Editing a minibinder against ALG13

Our target is the UDP-N-acetylglucosamine transferase subunit ALG13, from Coccoidea.

Target sequence: MSFEKVFVTVGTTQFDKLVSTILNGETLKVLKQKQCRQLAIQIGRGEFEPKIDDDQISLTFFRLKDSIENDIEDADLVISHAGAGTCLDVLEKKKPLITVINDDLMHNHQTELADKLSEDRYCVSCTCSTLADAIQTINPAKLNPFTNNNDQKCASLIEKFIFYEKVS

Starting binder: MSSDHNREDVEILFGQFKDRLYEDLGDIDEDEFRDVLAEALQDGVPILRIVRHLERGLEEFRDMKRRQ

A model of the two together, with the target as the first chain:
Amino acid sequence: MSFEKVFVTVGTTQFDKLVSTILNGETLKVLKQKQCRQLAIQIGRGEFEPKIDDDQISLTFFRLKDSIENDIEDADLVISHAGAGTCLDVLEKKKPLITVINDDLMHNHQTELADKLSEDRYCVSCTCSTLADAIQTINPAKLNPFTNNNDQKCASLIEKFIFYEKVS
Amino acid sequence: MSSDHNREDVEILFGQFKDRLYEDLGDIDEDEFRDVLAEALQDGVPILRIVRHLERGLEEFRDMKRRQ
């Protein structure tokens, strides 16, 4: 299987460790083995500007856009910080997803949520130190599709709790 | 009765939103919030959808208070 276009995003955050990790020699070797030709990186508020000297992979980067929907749509694989909104956007477009958890944030509720999504096989979850292995082993055919269930009842229950119950 | 998996998922969601709910709503009924989350999970709503609905509802609440 191949991932000719890979999109990496840290959203609007600063996660320079992820950006530098995607570009290290071990990770680039795995990307090349997966037939990556284009690597697009959203670095958010990061200061590390990615550069590579490579004949196979064309690198582009940007900081912020009004929307990354086209970047997700065009990708064969998305590698994302563990932001809930970004994860949902990727999964709704039925793209293979690797989420990268910041090691310093282990045992918080963000890592628990990302771990749950991986346990349910919607995506692969990793840290920067395991990113190359995650790229090497991800199999999109083994990932569960994320279906858009009818959740109008859920929306109503939540709205009722927020608005109808007393807010004092 | 909710499964043990739904109970764990309720606590994940509760922990993620508790502080934000207190900041935005002031005082909340924590048991009622857990019941809302449990019912959504029992109905089969994926966790990320519950998160998106909570974020949307809190944003709409802030808009309502700002108009007041």
């Amino acid at each position: 299987m191949s991932f000719e276009k890979v999109f990496v995003t840290v959203g609007t955050t600063q996660f320079d460790k992820l950006v530098s990790t995607i570009l290290n020699g071990e990770t680039l070797k795995v990307l090349k083995q997966k037939q990556c030709r284009q690597l697009a990186i959203q670095i958010g508020r990061g200061e590390f500007e990615p550069k590579i000297d490579d004949d196979q992979i064309s690198l582009t980067f940007f900081r912020l856009k009004d929307s990354i929907e086209n970047d997700i749509e065009d990708a064969d694989l998305v590698i994302s910080h563990a932001g809930a909104g970004t994860c949902l956007d990727v999964l709704e477009k039925k793209k293979p997803l690797i989420t990268v958890i910041n090691d310093d944030l282990m045992h918080n509720h963000q890592t628990e949520l990302a771990d749950k999504l991986s346990e349910d096989r919607y995506c692969v979850s990793c840290t920067c130190s395991t990113l190359a292995d995650a790229i090497q082993t991800i199999n999109p055919a083994k990932l569960n599709p994320f279906t858009n269930n009818n959740d109008q009842k859920c929306a109503s229950l939540i709205e009722k709790f927020i608005f109808y119950e007393k807010v004092s | 009765m909710s499964s043990d998996h739904n109970r764990e998922d309720v606590e994940i969601l509760f922990g993620q939103f508790k502080d934000r709910l207190y900041e935005d709503l002031g005082d909340i009924d924590e048991d009622e919030f857990r019941d809302v989350l449990a019912e959504a999970l029992q109905d089969g709503v994926p966790i990320l959808r519950i998160v998106r609905h909570l974020e949307r509802g809190l944003e709409e609440f802030r808009d309502m208070k700002r108009r007041q």

Every structure and binding effect I describe is predicted by computation, and none is measured in a laboratory.

We begin with Glu39Phe, Leu58Val and Phe61Leu, made on the starting binder. Its Glu39, in helix 2, forms a salt bridge with target Lys153 and touches Leu157. In helix 3, Leu58 and Phe61 meet target Ile162, and Phe61 also meets Phe163. The predicted verdict is detrimental. The variant cannot be placed reliably, so I can only suspect the lost charge pair and smaller hydrophobic side chains. The template, meaning our best design so far, changes only when a variant beats it.

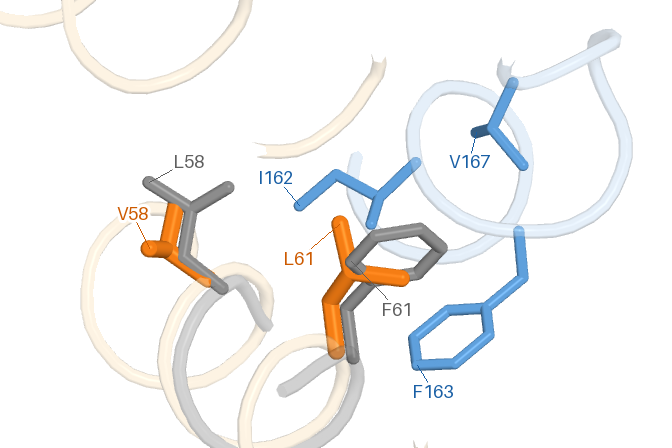
Phe61Leu and Leu58Val are laid onto the earlier pose near target Ile162 and Phe163, with old side chains gray, new ones orange and target residues blue. The close-ups each come from a single predicted structure, whose polar contacts are dashed; the description keeps to bonds found in a majority of the models.

Next come Glu39Ile, at that same Lys153 salt bridge, and Pro46Glu, in the binder loop resting against target Phe146. Provided both are present, the binder's hold is expected to loosen. No dependable structure emerges, but a charged glutamate may be a poor substitute for proline beside an aromatic ring.

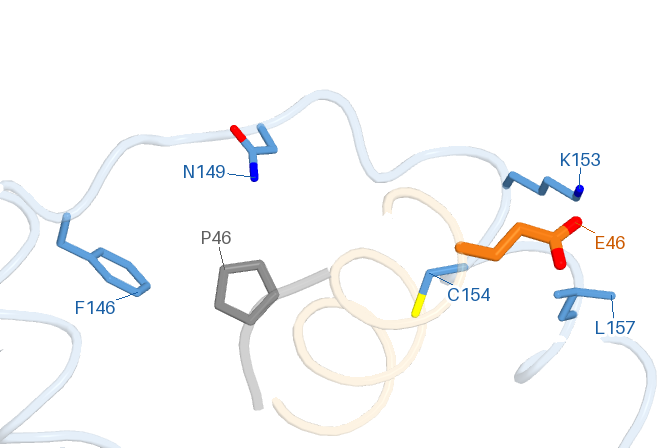
Pro46Glu is laid onto the earlier pose near target Phe146 and Asn149.

Now take His53Thr and Glu60Arg, in helix 3. His53 hydrogen-bonds to target Asp151 and touches Cys154, Ala155 and Ile158, while Glu60 lies against target Phe163, near Glu159. With these edits, the modelled complex seems more tightly bound, and this becomes the template. Thr53 keeps the Ala155 and Ile158 contacts, and Arg60 forms a salt bridge with Glu159. Turning repulsion into attraction is a plausible reason, though neither edit is tested alone.

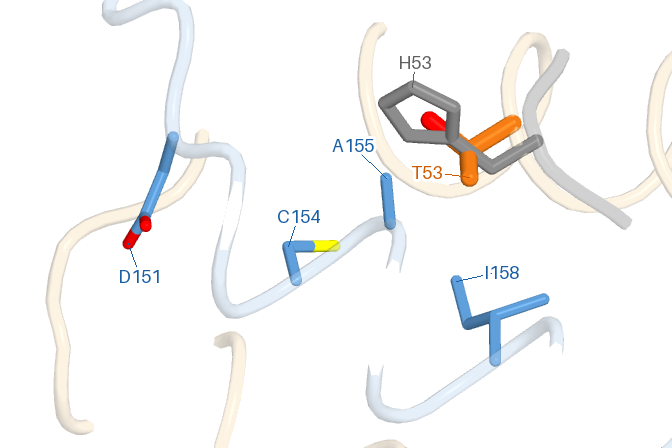
His53Thr is shown with target Asp151, Cys154, Ala155 and Ile158.

Leu25Ile changes a helix 1 contact with target Ile162, and Val45Pro a loop contact with target Asp151 and Cys154. Together, the prediction is weaker binding than the template's. Ile25 still reaches Ile162, but Pro45 keeps only Cys154, and binder Asp43 loses its salt bridge to target Lys153. Proline may constrain the loop awkwardly.

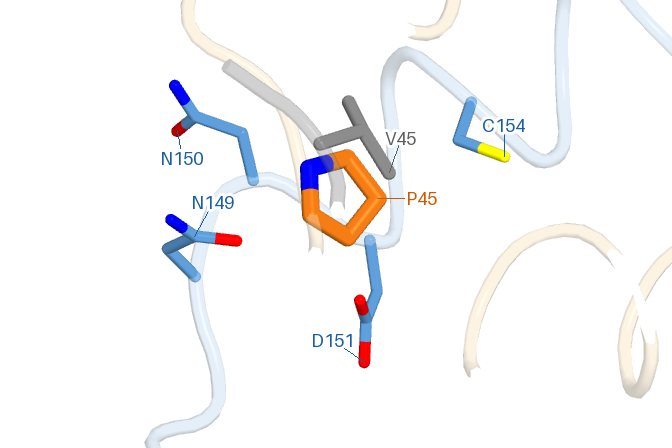
Val45Pro is shown with target Asp151 and Cys154.

Asp9Asn and Arg60His alter two salt bridges, from helix 1 to target Lys116 and from helix 3 to target Glu159. The computed outcome is a destabilized complex. The new contacts are uncertain, but asparagine is neutral and histidine mostly so, which probably sacrifices both attractions.

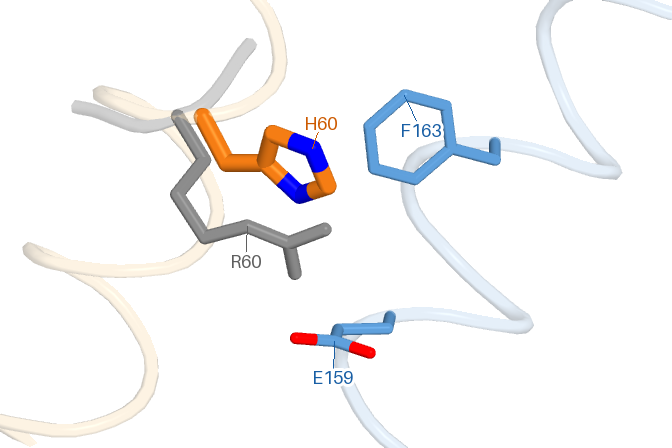
Arg60His is shown with target Glu159 and Phe163.

Consider Gly26Trp with Val36Ile. Gly26 sits in a loop without a steady partner, while Val36, in helix 2, nestles against target Leu157 and Ile158. My read of the prediction is a large loss in affinity. There is no trustworthy pose to inspect. Tryptophan might strain the loop, or isoleucine might crowd a snug contact.

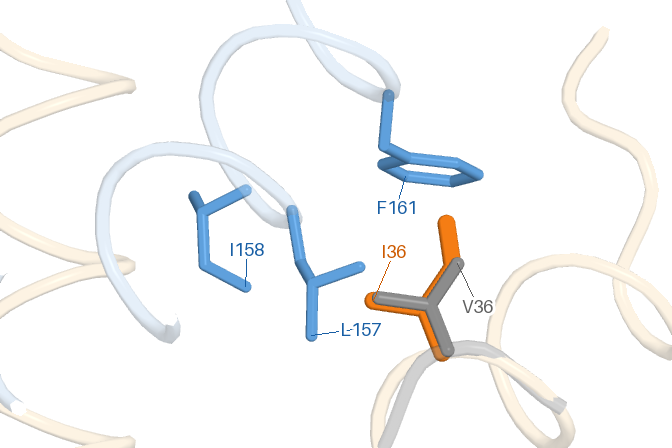
Val36Ile is shown with target Leu157, Ile158 and Phe161.

The next variant combines Leu21Glu, Phe33Leu and Val36Asn. Leu21 in helix 1 and Phe33 in helix 2 both touch target Phe161, beside the patch Val36 covers. The computed verdict is strongly detrimental. The binder's placement is unresolved, but a charge, an amide and a smaller side chain would all plausibly cover this oily surface poorly.

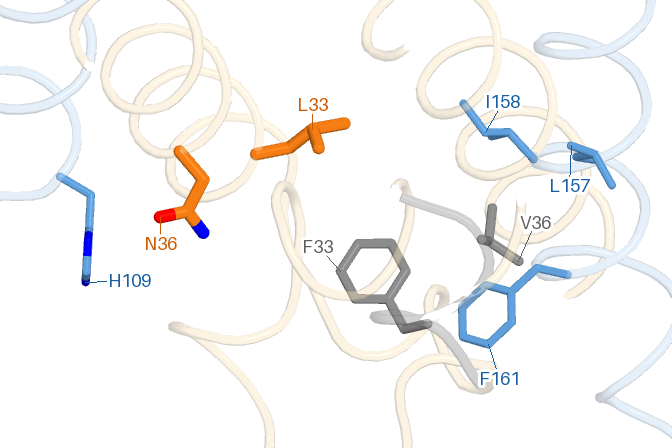
Val36Asn and Phe33Leu are laid onto the earlier pose near target Leu157, Ile158 and Phe161.

Back in helix 3, we have Thr53Ser and Phe61Trp. Thr53 contacts target Ala155 and Ile158, and Phe61 contacts target Ile162, Phe163 and Lys166. With both in place, the predicted hold stays about the same, so the template stands. Ser53 only grazes the target, Trp61 retains Ile162 and Phe163, and binder His5 and Ile28 pick up target Lys116 and Phe161, respectively. Small gains and losses may cancel.

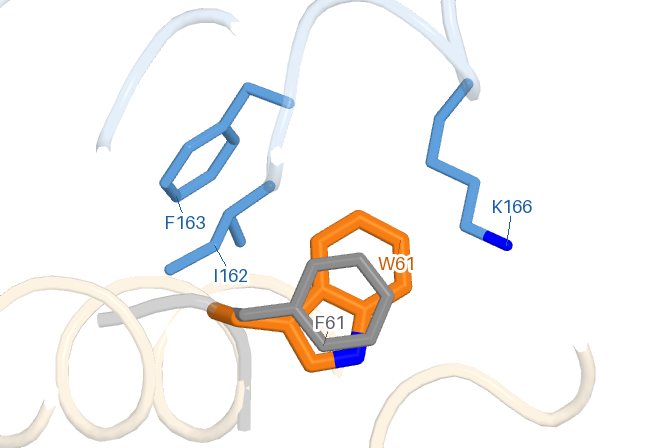
Phe61Trp is shown with target Ile162, Phe163 and Lys166.

Now for Glu32Arg and Arg49Gln. Glu32, in helix 2, touches target Phe161 close to Glu165. Arg49, in helix 3, pairs with target Glu92 and hydrogen-bonds to Asn148. The modelled complex seems more tightly bound, and both edits carry forward. Arg32 keeps Phe161 and bridges to Glu165, while Gln49 hydrogen-bonds to the backbone of target Asn149. Relieving repulsion between two acids may contribute.

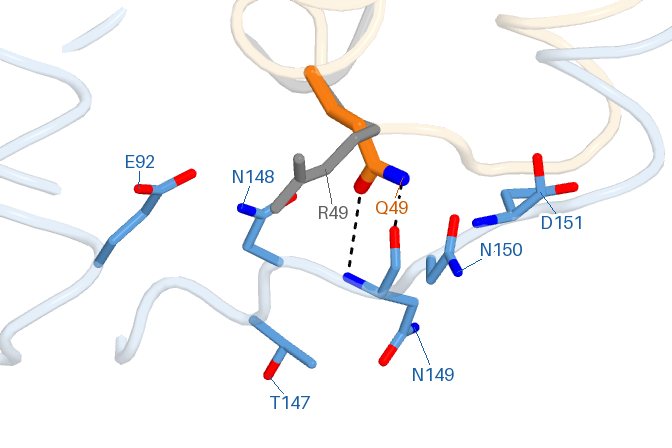
Arg49Gln is shown with target Glu92, Asn148 and Asn149.

Gln16Met, Leu48Ile and Gly57Thr arrive together. Gln16, in helix 1, brushes target His109, Gln110 and Leu113. In helix 3, Leu48 sits among target Ala84, Cys87, Leu88 and Leu117, and Gly57 hardly reaches target Ile162 and Phe163. Predicted binding improves, giving a new template. Met16 settles against His109 and Leu113, Ile48 meets Leu88, Leu117 and Phe146, and Thr57 contacts Ile158, Glu159, Ile162 and Phe163. Filling loosely occupied space probably helps.

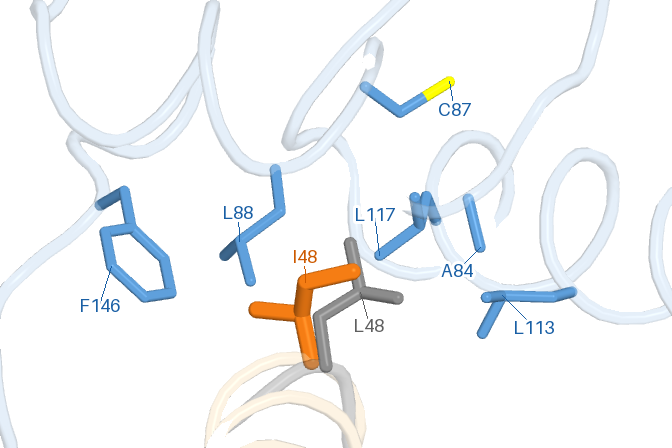
Leu48Ile is shown with target Leu88, Leu117 and Phe146.

Met16Leu and Arg32Ile revisit the binder's contacts with target His109 and Leu113, and with target Phe161. The computed outcome leaves the complex about as stable, and neither edit is kept. Both new residues preserve those contacts, Leu16 adding target Gln110 and Ile32 adding target Ser168. I infer that position 32 need not be positively charged.

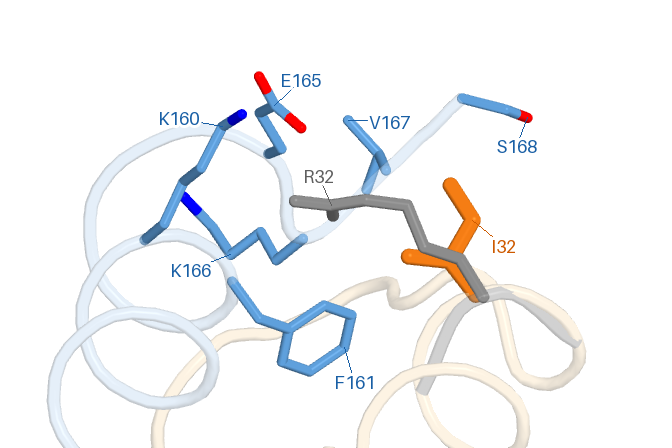
Arg32Ile is shown with target Phe161, Glu165 and Ser168.

Next are Ile28Thr and Arg52Met. Ile28, in a loop, skims target Phe161. Arg52, in helix 3, lies on target Leu88 and bridges to Asp89 and Glu92. I read the prediction as a loss in affinity. Thr28 gains firmer contact with Phe161, but Met52 leaves Leu88 to lie against target Glu92, Phe146 and Asn148. Giving up the salt bridges and the Leu88 contact together may be the cost.

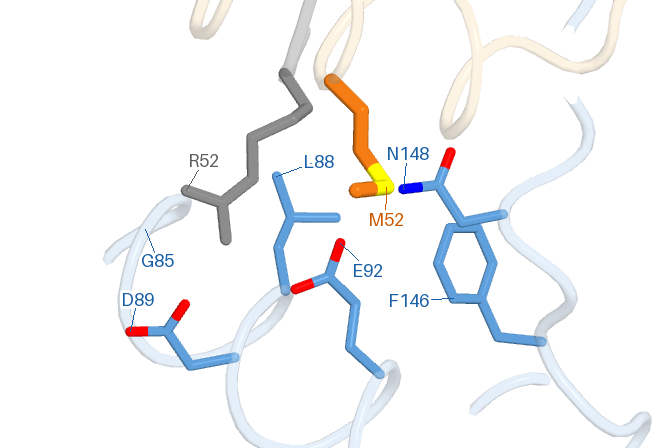
Arg52Met is shown with target Leu88, Asp89, Glu92 and Phe146.

Asp43Ala is a single edit, at a helix 2 residue that forms a salt bridge with target Lys153. The predicted verdict is beneficial, and it joins the template. Ala43 rests against Lys153 and makes a backbone hydrogen bond to target Asn150, while binder Gln49 gains a hydrogen bond to target Asp151. Binder Glu39 also loses its bridge to Lys153, so a better local fit apparently outweighs charge pairing here.

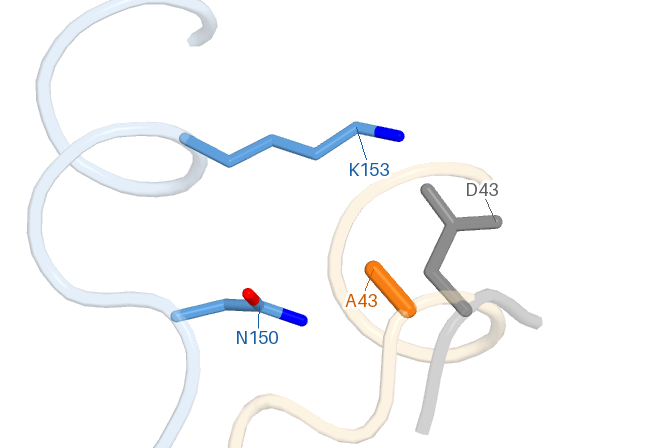
Asp43Ala is shown with target Asn150 and Lys153.

Now we pair Arg52His with Phe61Tyr. Arg52 engages target Leu88, Asp89, Glu92 and the Gly85 backbone, and Phe61 covers target Ile162 and Phe163. Provided both edits are present, the hold is predicted to tighten, so both carry forward. His52 lies against Gly85 and Leu88, and Tyr61 keeps its predecessor's partners. The salt bridges at position 52 thus seem dispensable, perhaps because histidine, unlike methionine, stays on Leu88.

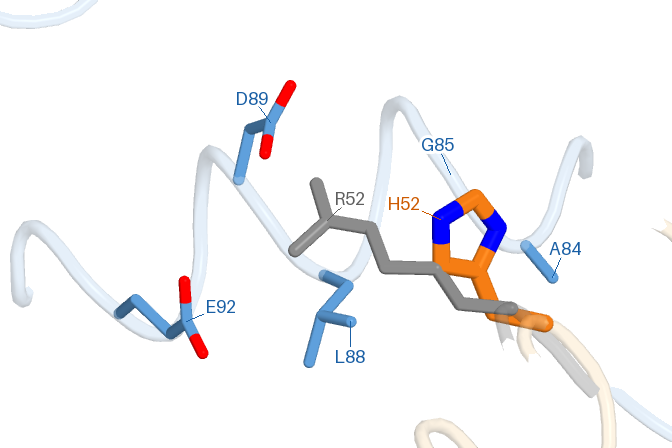
Arg52His is shown with target Gly85, Leu88, Asp89 and Glu92.

Take Leu25Asn, Leu54Phe and Arg60Lys. Leu25 touches target Ile162 and Lys166, Leu54 in helix 3 touches target Ile158, and Arg60 engages target Glu159 and Phe163. The modelled complex seems far more loosely bound. The binder shifts: Asn25 meets target Val167 instead, Phe54 spans Ile158 and Ile162, and Lys60 keeps Phe163 without the salt bridge. Added polarity at 25 and bulk at 54 may unseat it.

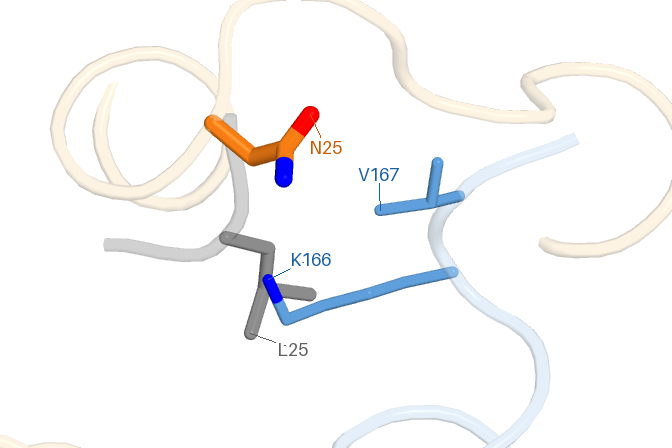
Leu25Asn is shown near target Lys166 and Val167, with the old binder laid onto the new pose.

Leu13Asn changes a helix 1 residue that has no lasting contact with the target. The computed call is weakened binding relative to the template. Asn13 has no steady partner either, so contacts don't explain this. Asparagine may simply support the binder's helix less well.

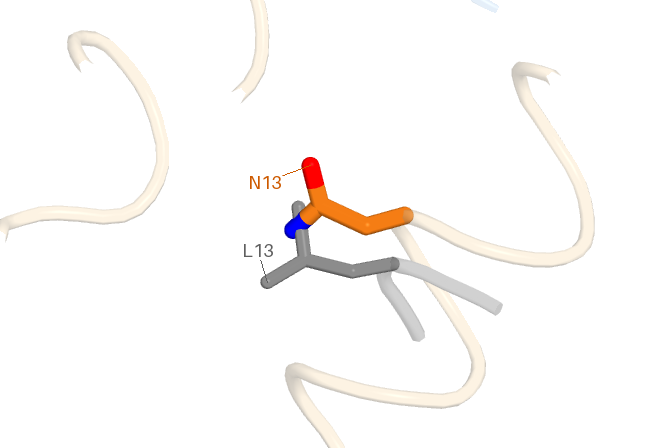
Leu13Asn is shown with no target residue near enough to draw.

Phe33Leu returns, this time with Pro46Leu. Phe33 touches target Phe161, and Pro46 touches target Phe146 and Asn148. The predicted outcome is a less stable complex. Leu33 keeps Phe161, and Leu46 meets target Tyr122 and Phe146, but binder Gln49 loses its hydrogen bond to Asn148. Proline may help position the start of helix 3, though the lost aromatic ring could matter too.

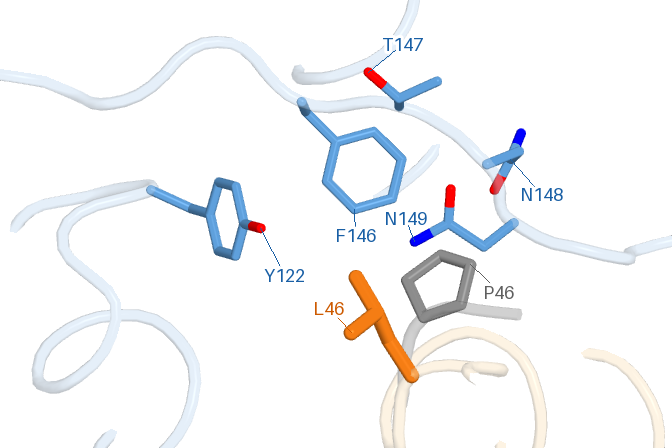
Pro46Leu is shown with target Tyr122, Phe146 and Asn148.

Then we have Ile12Tyr and Tyr61Ala. Ile12, in helix 1, just grazes target Lys116, while Tyr61 covers target Ile162 and Phe163. My read is a predicted loss in affinity. Tyr12 gains a hydrogen bond to the backbone of target Glu112 and leans on Lys116, but Ala61 loses Ile162. Removing that ring probably costs more than the new contacts repay.

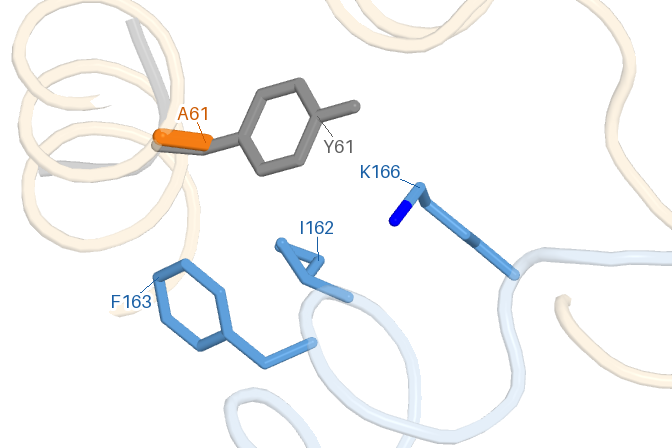
Tyr61Ala is shown with target Ile162, Phe163 and Lys166.

Ala40Gln alters a helix 2 residue in light contact with target Leu157. The computed verdict is detrimental. Gln40 hydrogen-bonds to the backbone of target Cys154, but binder Ala43 comes off target Lys153. The longer side chain may disturb a close fit.

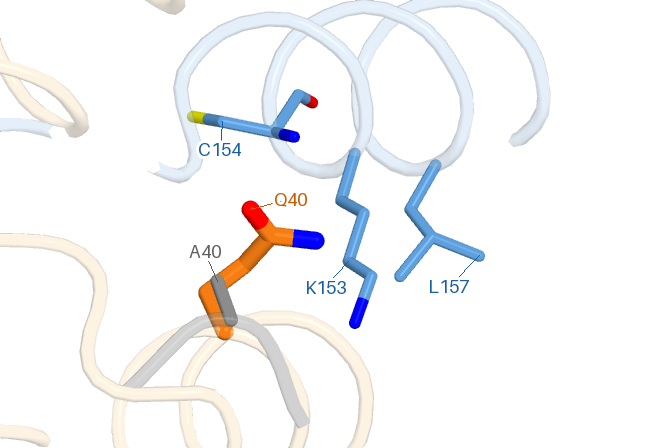
Ala40Gln is shown with target Lys153, Cys154 and Leu157.

The best design is therefore the template carrying Gln16Met, Glu32Arg, Asp43Ala, Leu48Ile, Arg49Gln, Arg52His, His53Thr, Gly57Thr, Glu60Arg and Phe61Tyr. Its interface is confidently modelled, and its predicted binding is far better than the starting binder's.

Final sequence: MSSDHNREDVEILFGMFKDRLYEDLGDIDEDRFRDVLAEALQAGVPIIQIVHTLERTLERYRDMKRRQ

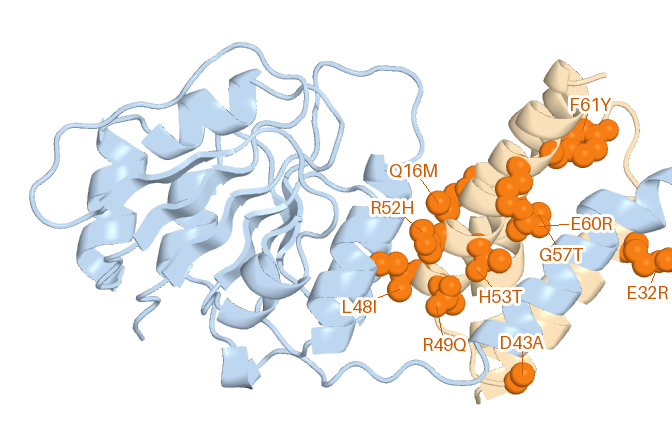
The final complex shows the target in pale blue and the binder in pale orange, with side chains that differ from the start as orange spheres.

So what does this target want? Most edits come in groups, so individual preferences are inferences. The predictions favor hydrophobic cover for the target helix bearing Leu157, Ile158, Phe161, Ile162 and Phe163. The binder supplies it with Leu25, Phe33, Val36, Leu54 and Leu58, compact threonines at 53 and 57, and an aromatic ring at 61. A second target patch, around Leu88, His109, Leu113 and Leu117, suits nonpolar binder residues at 16 and 48 and histidine at 52.

At the edges, the predictions favor binder Arg60 opposite target Glu159, a non-acidic residue at 32 near target Glu165, alanines at 40 and 43, and Val45 and Pro46 in the loop. They argue against acids facing acids, against amides or charges replacing the binder's hydrophobic residues, even Leu13 outside the interface, and against extra bulk at 36, 40 or 54.